Designing a minibinder against a bacterial MGMT family protein

The target is a bacterial protein of the MGMT family, or possibly one domain of such a protein.

Target sequence: MYSLNLKRKGNCFEEVYKVVRNIPEGKVMTYGQISRILGISPRTVGWALHSNKDPVNVPCHRVVNKDGRIAPGYVFGGQGEQRMKLISEGIEFIDDCHVNKSFIVC

Starting binder, 92 residues: SNAPPIKILEELLGDDFYAPDPDEMIRNSKKLARKLAKAAKDPEIKALVEQALDLFNQLEEAHKNGASDAEFQAILQQIDAIEKQIAELLAQ

In silico complex, binder last:
């Protein structure tokens, strides 16, 4: 049986960034999807994204909640900036702050 | 007020309040943790929730002081482990 410390020998924030780097332009992932891939809580995923120091190469704006909701506190300019980035990439919104779920990768 | 402990825990663990403003996340997590402690009758669960509250306080202080990513990760991992233990006890 592994302890959480043994199971997470590496930098778990960097593991989040590796997943996020691979989200294609025009698609989004959810915090829950990343959480399940990496075996960490969605809270830890969100904290990693908040700590992102390289938004050009780690496109954290492409991460939304399970309902497609963009982040109220998106760290690189707020919710409006995240919305504009996603629209520029061809993402469609169903209201001011929720992307159409068809854009969530499988 | 009258939500069962498992429902409060599910809210605390959910990814739908997620994202973003660390201060808001910490505030909401503390509120839900206190609600869970009040709703749970099991002293072992109450003790675990008190440990989680202390870790949320540590996370808040680390955030205010500009702590390193490694410090945040260590605190978050401990919180995650406690929440898993609470879930296991509630599932019995």
């Amino acid at each position: 049986m592994y302890s959480l410390n043994l199971k997470r020998k590496g930098n778990c924030f960097e593991e989040v960034y590796k997943v996020v780097r691979n989200i294609p332009e025009g698609k989004v992932m959810t915090y829950g999807q990343i959480s399940r891939i990496l075996g960490i809580s969605p809270r830890t995923v969100g904290w990693a994204l908040h700590s992102n120091k390289d938004p050009v190469n780690v496109p954290c704006h492409r991460v939304v909640n399970k309902d497609g909701r963009i982040a109220p506190g998106y760290v690189f300019g707020g919710q409006g900036e995240q919305r504009m980035k996603l629209i520029s990439e061809g993402i469609e919104f169903i209201d001011d702050c929720h992307v159409n779920k068809s854009f969530i990768v499988c | 007020s009258n939500a069962p402990p498992i429902k409060i825990l599910e809210e605390l663990l959910g990814d739908d309040f997620y994202a973003p403003d660390p201060d808001e996340m910490i505030r909401n997590s503390k509120k839900l943790a206190r609600k869970l402690a009040k709703a749970a009758k099991d002293p072992e669960i109450k003790a675990l929730v008190e440990q989680a509250l202390d870790l949320f306080n540590q996370l808040e202080e680390a955030h205010k002081n500009g702590a390193s990513d490694a410090e945040f990760q260590a605190i978050l991992q401990q919180i995650d482990a406690i929440e898993k233990q609470i879930a296991e006890l509630l599932a019995q």

The target's site includes helical residues F13, Y31, P42, R43, T44, W47 and H50, bordered by loop residues such as N11, S41, K53, K66 and R69. The binder meets it with helices 2, 3 and 4 and the loop after helix 1. All structures and binding outcomes here come from computation, not measurement. Each variant is compared with the parent sequence, meaning the best design so far.

Introducing D80N into binder helix 4 decreases predicted affinity. D80 hydrogen bonds to target S41 and T44 and forms a salt bridge with R43, whereas N80 only grazes I40 and S41. The two side chains are similar in size, so the carboxylate probably matters. The swap is dropped.

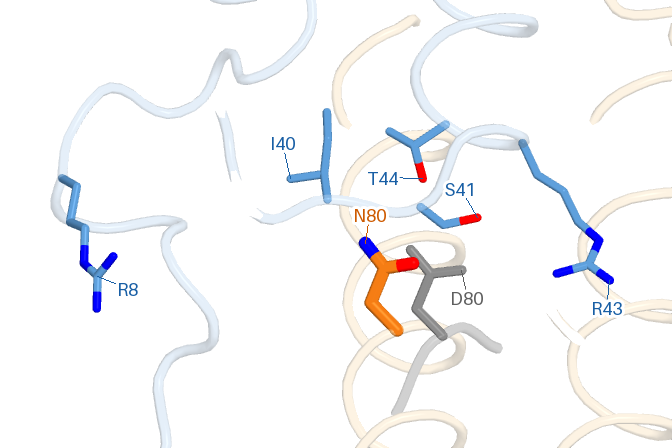
D80N near target S41, R43 and T44, with the old side chain gray, the new one orange and target residues blue. Here and below, any dashes link polar atoms that lie close in one sampled model; some don't hold up in repeat predictions, and the text doesn't count them.

The L59V, Q73L, D80L variant is expected to bind far less avidly than the parent sequence, and has no reliable pose. In the parent, L59 rests against target W47, Q73 hydrogen bonds to N11 and C12, and D80 to S41 and T44. Leucine side chains cannot make those bonds, a plausible cause, though no single swap can be blamed.

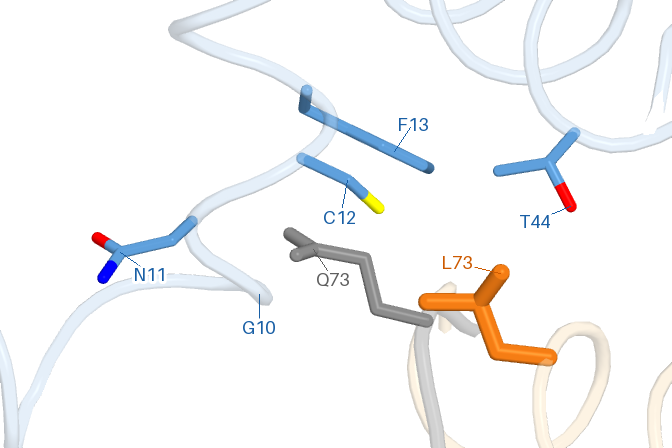
Q73L beside target N11, C12 and F13.

Variant Y18L is predicted to enhance affinity. In the binder's loop, Y18 lies against target Y31, while L18 lies against R69. Binder P20 also gains contact with target A71, although the salt bridge from D80 to R43 disappears. The smaller side chain may let the loop settle more comfortably. This variant becomes the parent sequence.

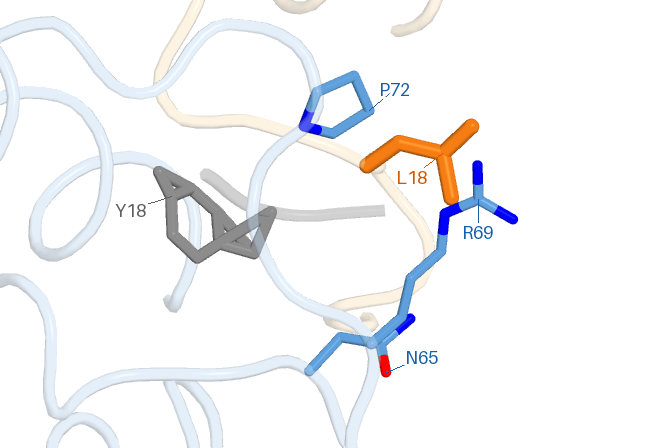
Y18L with target N65, R69 and P72, the old binder overlaid on the new pose.

Introducing D16Y, P22I and L76K greatly decreases predicted affinity and leaves the pose uncertain. In the parent, D16 pairs with target K66, P22 touches W47 and H50, and L76 nestles among F13, R43, T44 and W47. Partly burying a lysine beside R43 could be costly, as could losing the loop's salt bridge.

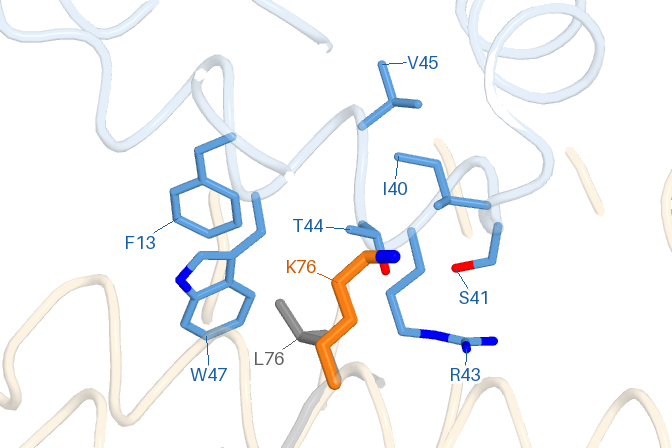
L76K among target F13, R43, T44 and W47, the variant overlaid on the earlier pose.

The P22K variant is expected to bind about as well as the parent sequence. Like proline, this helix 2 lysine lies against target W47 and H50, and it adds a hydrogen bond to S51. Small contacts lost elsewhere may offset that gain. The parent stands.

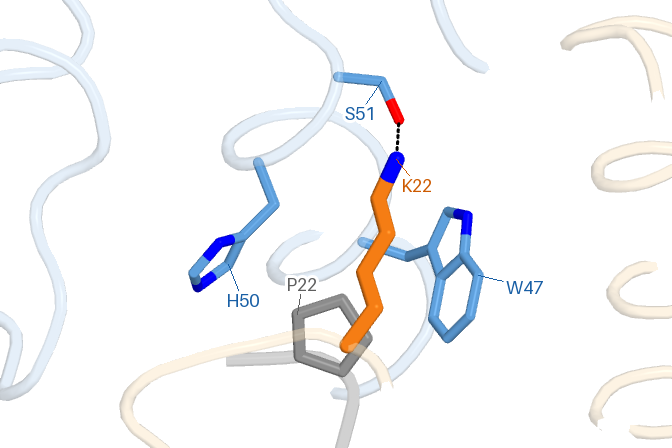
P22K beside target W47, H50 and S51.

Variant G14D is predicted to preserve affinity. G14, in the binder's loop, only brushes target P42, while D14 forms a salt bridge with K66. Meanwhile, hydrogen bonds from binder P20 to target H50 and from binder S29 to target R43 vanish, perhaps cancelling the benefit. The swap is not retained here.

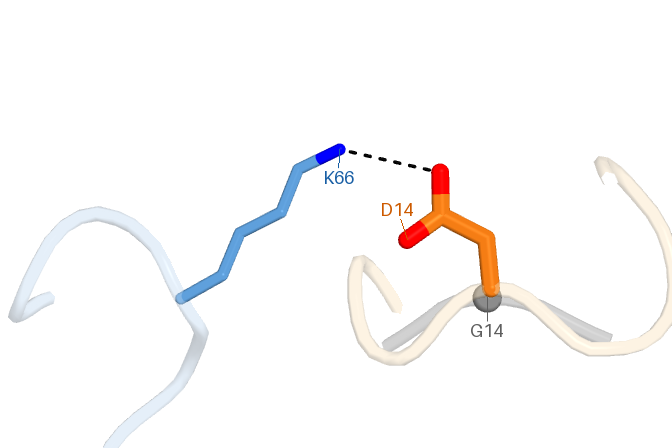
G14D beside target K66.

Introducing L13F, P20T and F72Y decreases predicted affinity. F13 of the binder reaches target R43, T20 adds hydrogen bonds to the backbone of target G73, Y74 and V75, and Y72 keeps the contact with W47. However, binder L12, S29 and F56 all lose touch with R43. Those losses may outweigh the new bonds, and the set is discarded.

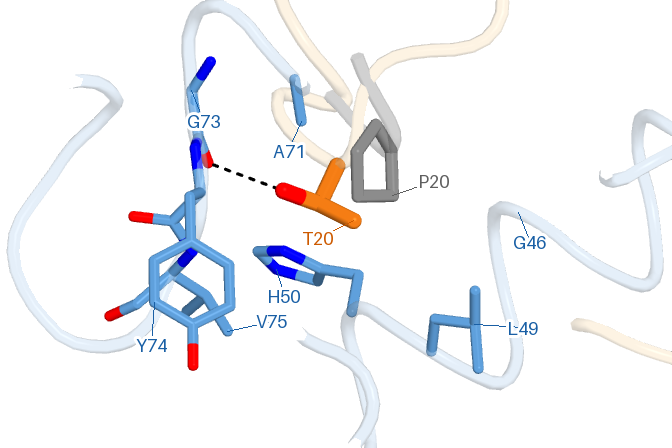
P20T near target H50, G73, Y74 and V75.

The M25Q, A40V, Q73E variant is expected to bind about as well as the parent sequence. Q25 keeps methionine's contacts with target R43 and W47 and adds a hydrogen bond to W47. Position 40 has no steady contact either way. E73, much like glutamine, lies along target N11, C12 and F13 and bonds to the backbone there. With so much conserved, a tie is unsurprising, and the parent stays.

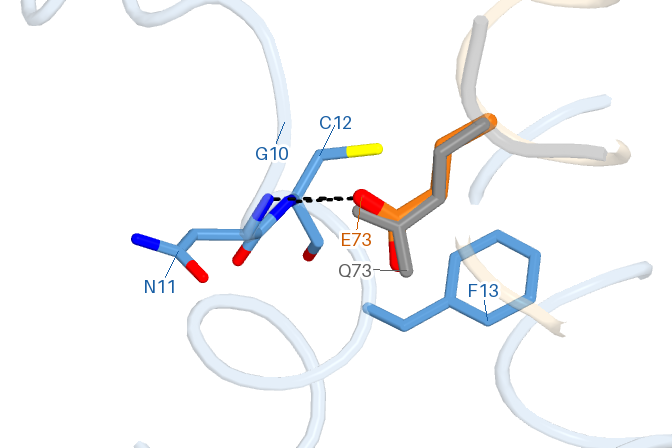
Q73E against target N11, C12 and F13.

Variant G14D, P22K, Q73E is predicted to enhance affinity. D14 pairs with target K66, K22 lies against W47 and H50, and E73 touches G10, C12 and F13 while accepting a backbone hydrogen bond from N11. The unchanged binder D16 also gains bonds to target N65 and R69. Each swap has already appeared in a tie, so the benefit may lie in the combination. All three enter the parent sequence.

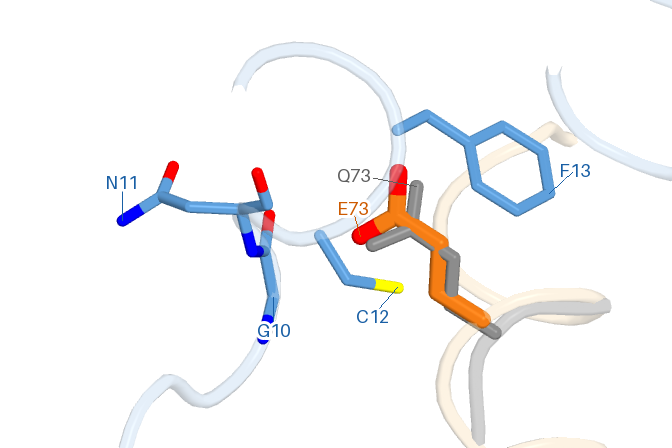
Q73E with target G10, N11, C12 and F13.

Introducing L18Y, D69S and E73N decreases predicted affinity. L18, by now against target Y31, P42 and R43, gives way to a tyrosine touching Y31 and P72. S69 loses the salt bridge with target K53, and N73 retains only F13. Binder D16 also lets go of target R69. Any of these losses could contribute, and the parent is kept.

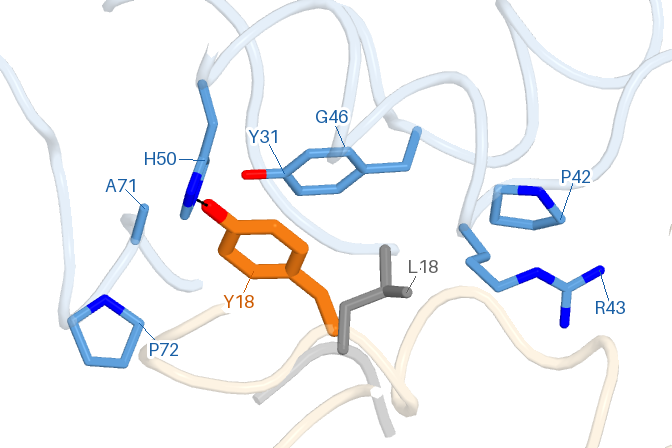
L18Y near target Y31, P42, R43 and P72.

The L18I, K22W, L59M variant is expected to bind far less avidly than the parent sequence. W22 and M59 still touch target W47, but the pose shifts. I18 sits against target G46 and A71 instead of Y31, P42 and R43, and binder D15 loses its hold on Y31, G32 and N65. Altered side-chain shapes may prevent the binder from seating as before.

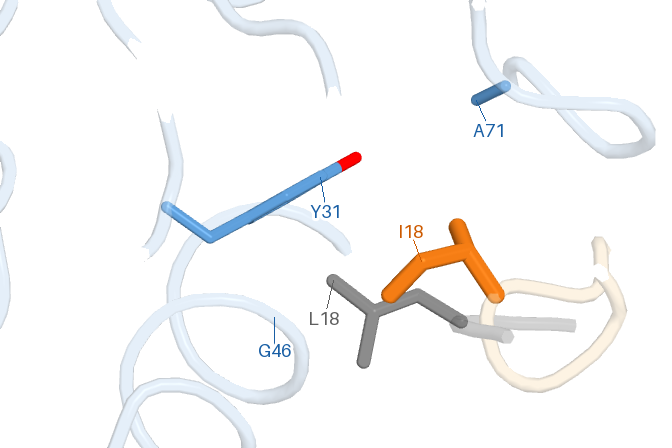
L18I with target Y31, G46 and A71, the old binder overlaid on the new pose.

Variant M25Q, L32I, F72K is predicted to enhance affinity. Q25 makes only glancing contact with target R43 and W47, where methionine fits closely. Position 32 stays off the interface, and K72 takes over phenylalanine's contact with W47. Binder K22 gains a hydrogen bond to the backbone of target G46. Lysine can lie well along an aromatic ring, but the contacts do not clearly explain the gain. The three swaps are carried forward.

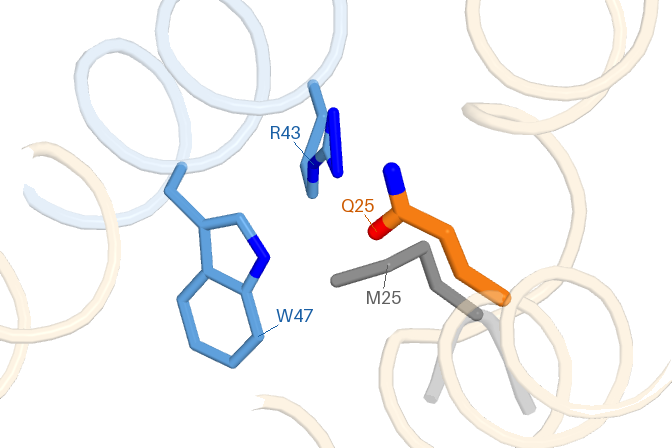
M25Q beside target R43 and W47.

Introducing E83Q into helix 4 decreases predicted affinity. The salt bridge to target R43 becomes a hydrogen bond, and binder K84 loses its bond to the backbone of target G39. Since the side chain's size hardly changes, R43 appears to prefer a charged partner here. The parent keeps E83.

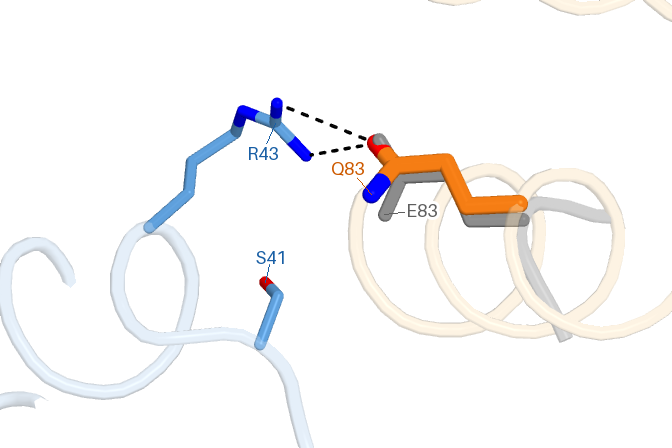
E83Q near target S41 and R43.

The E73N variant is predicted to bind less avidly than the parent sequence. E73 spans target G10, C12 and F13 and hydrogen bonds to the backbone of N11 and C12, while N73 touches only F13. Glutamine also makes hydrogen bonds here, so asparagine's shorter reach probably matters more than its lack of charge. E73 stays.

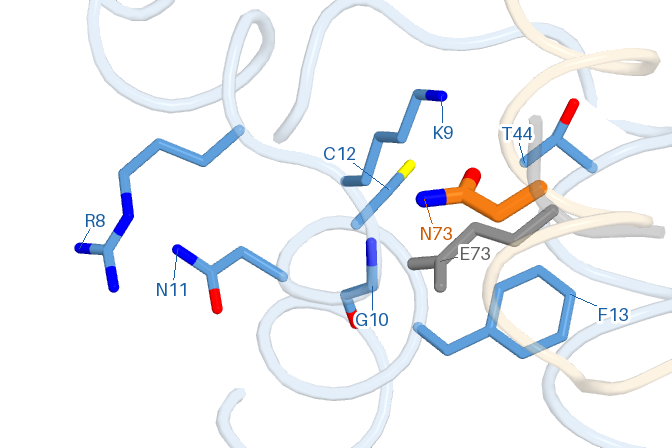
E73N beside target G10, N11, C12 and F13.

Variant D69E, L76M, K84D is predicted to lower affinity sharply, with no dependable pose. In the parent, D69 bonds to target S51 and K53, L76 fills the space among F13, R43, T44 and W47, and K84 donates a hydrogen bond to the G39 backbone. Aspartate cannot donate that bond, and the other swaps, though conservative, may spoil a close fit. Their separate effects are unknown.

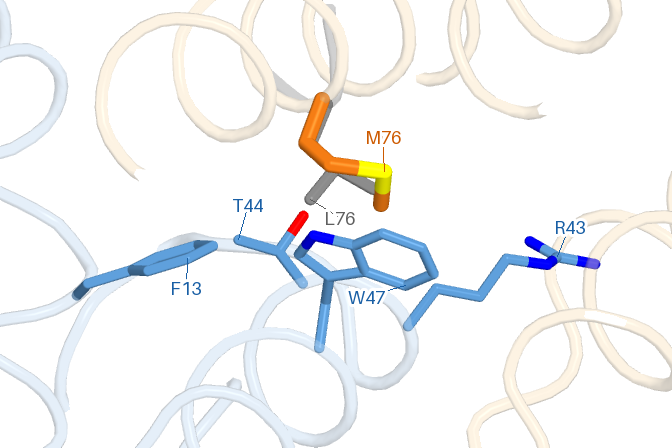
L76M among target F13, R43, T44 and W47.

Introducing D15V, K22W and D80T greatly decreases predicted affinity, and again no reliable pose emerges. The parent's D15 bonds to the backbone of target G32 and K66, K22 to that of G46, and D80 engages S41, T44 and R43. Removing these carboxylates probably loosens both the loop and helix 4, and tryptophan may crowd W47 and H50.

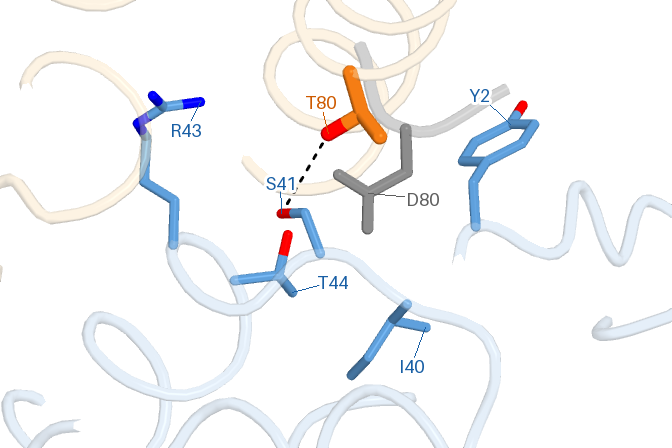
D80T near target S41, R43 and T44.

The best design overall is the parent sequence that emerges from the M25Q, L32I, F72K variant, and it also carries G14D, Y18L, P22K and Q73E. It is predicted to bind far better than the starting design, with a confidently modelled interface.

Final sequence: SNAPPIKILEELLDDDFLAPDKDEQIRNSKKIARKLAKAAKDPEIKALVEQALDLFNQLEEAHKNGASDAEKEAILQQIDAIEKQIAELLAQ

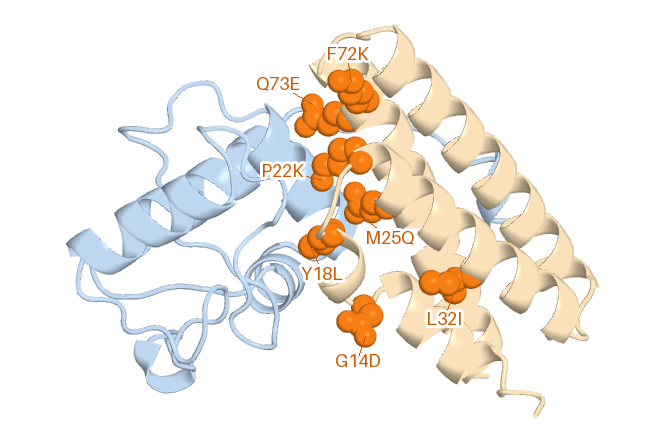
The final complex, with the target pale blue, the binder pale orange and side chains that differ from the start as orange spheres.

The predictions favor a binder that surrounds target W47, using nonpolar I26, L59 and L76 together with H63 and the lysines at 22 and 72. Around this patch they favor acidic side chains: D80 for target S41, T44 and R43, E83 for R43, and a side chain as long as glutamate at 73 for the N11 and C12 backbone. In the binder's loop, they prefer leucine to tyrosine at 18, with aspartates at 14 to 16 facing target N65, K66 and R69.

Single swaps argue against neutral amides at binder positions 80 and 83, and against shortening 73. Replacing L76, L59, D69 or D15, or placing tryptophan at 22, also looks risky, although that evidence comes only from combined swaps.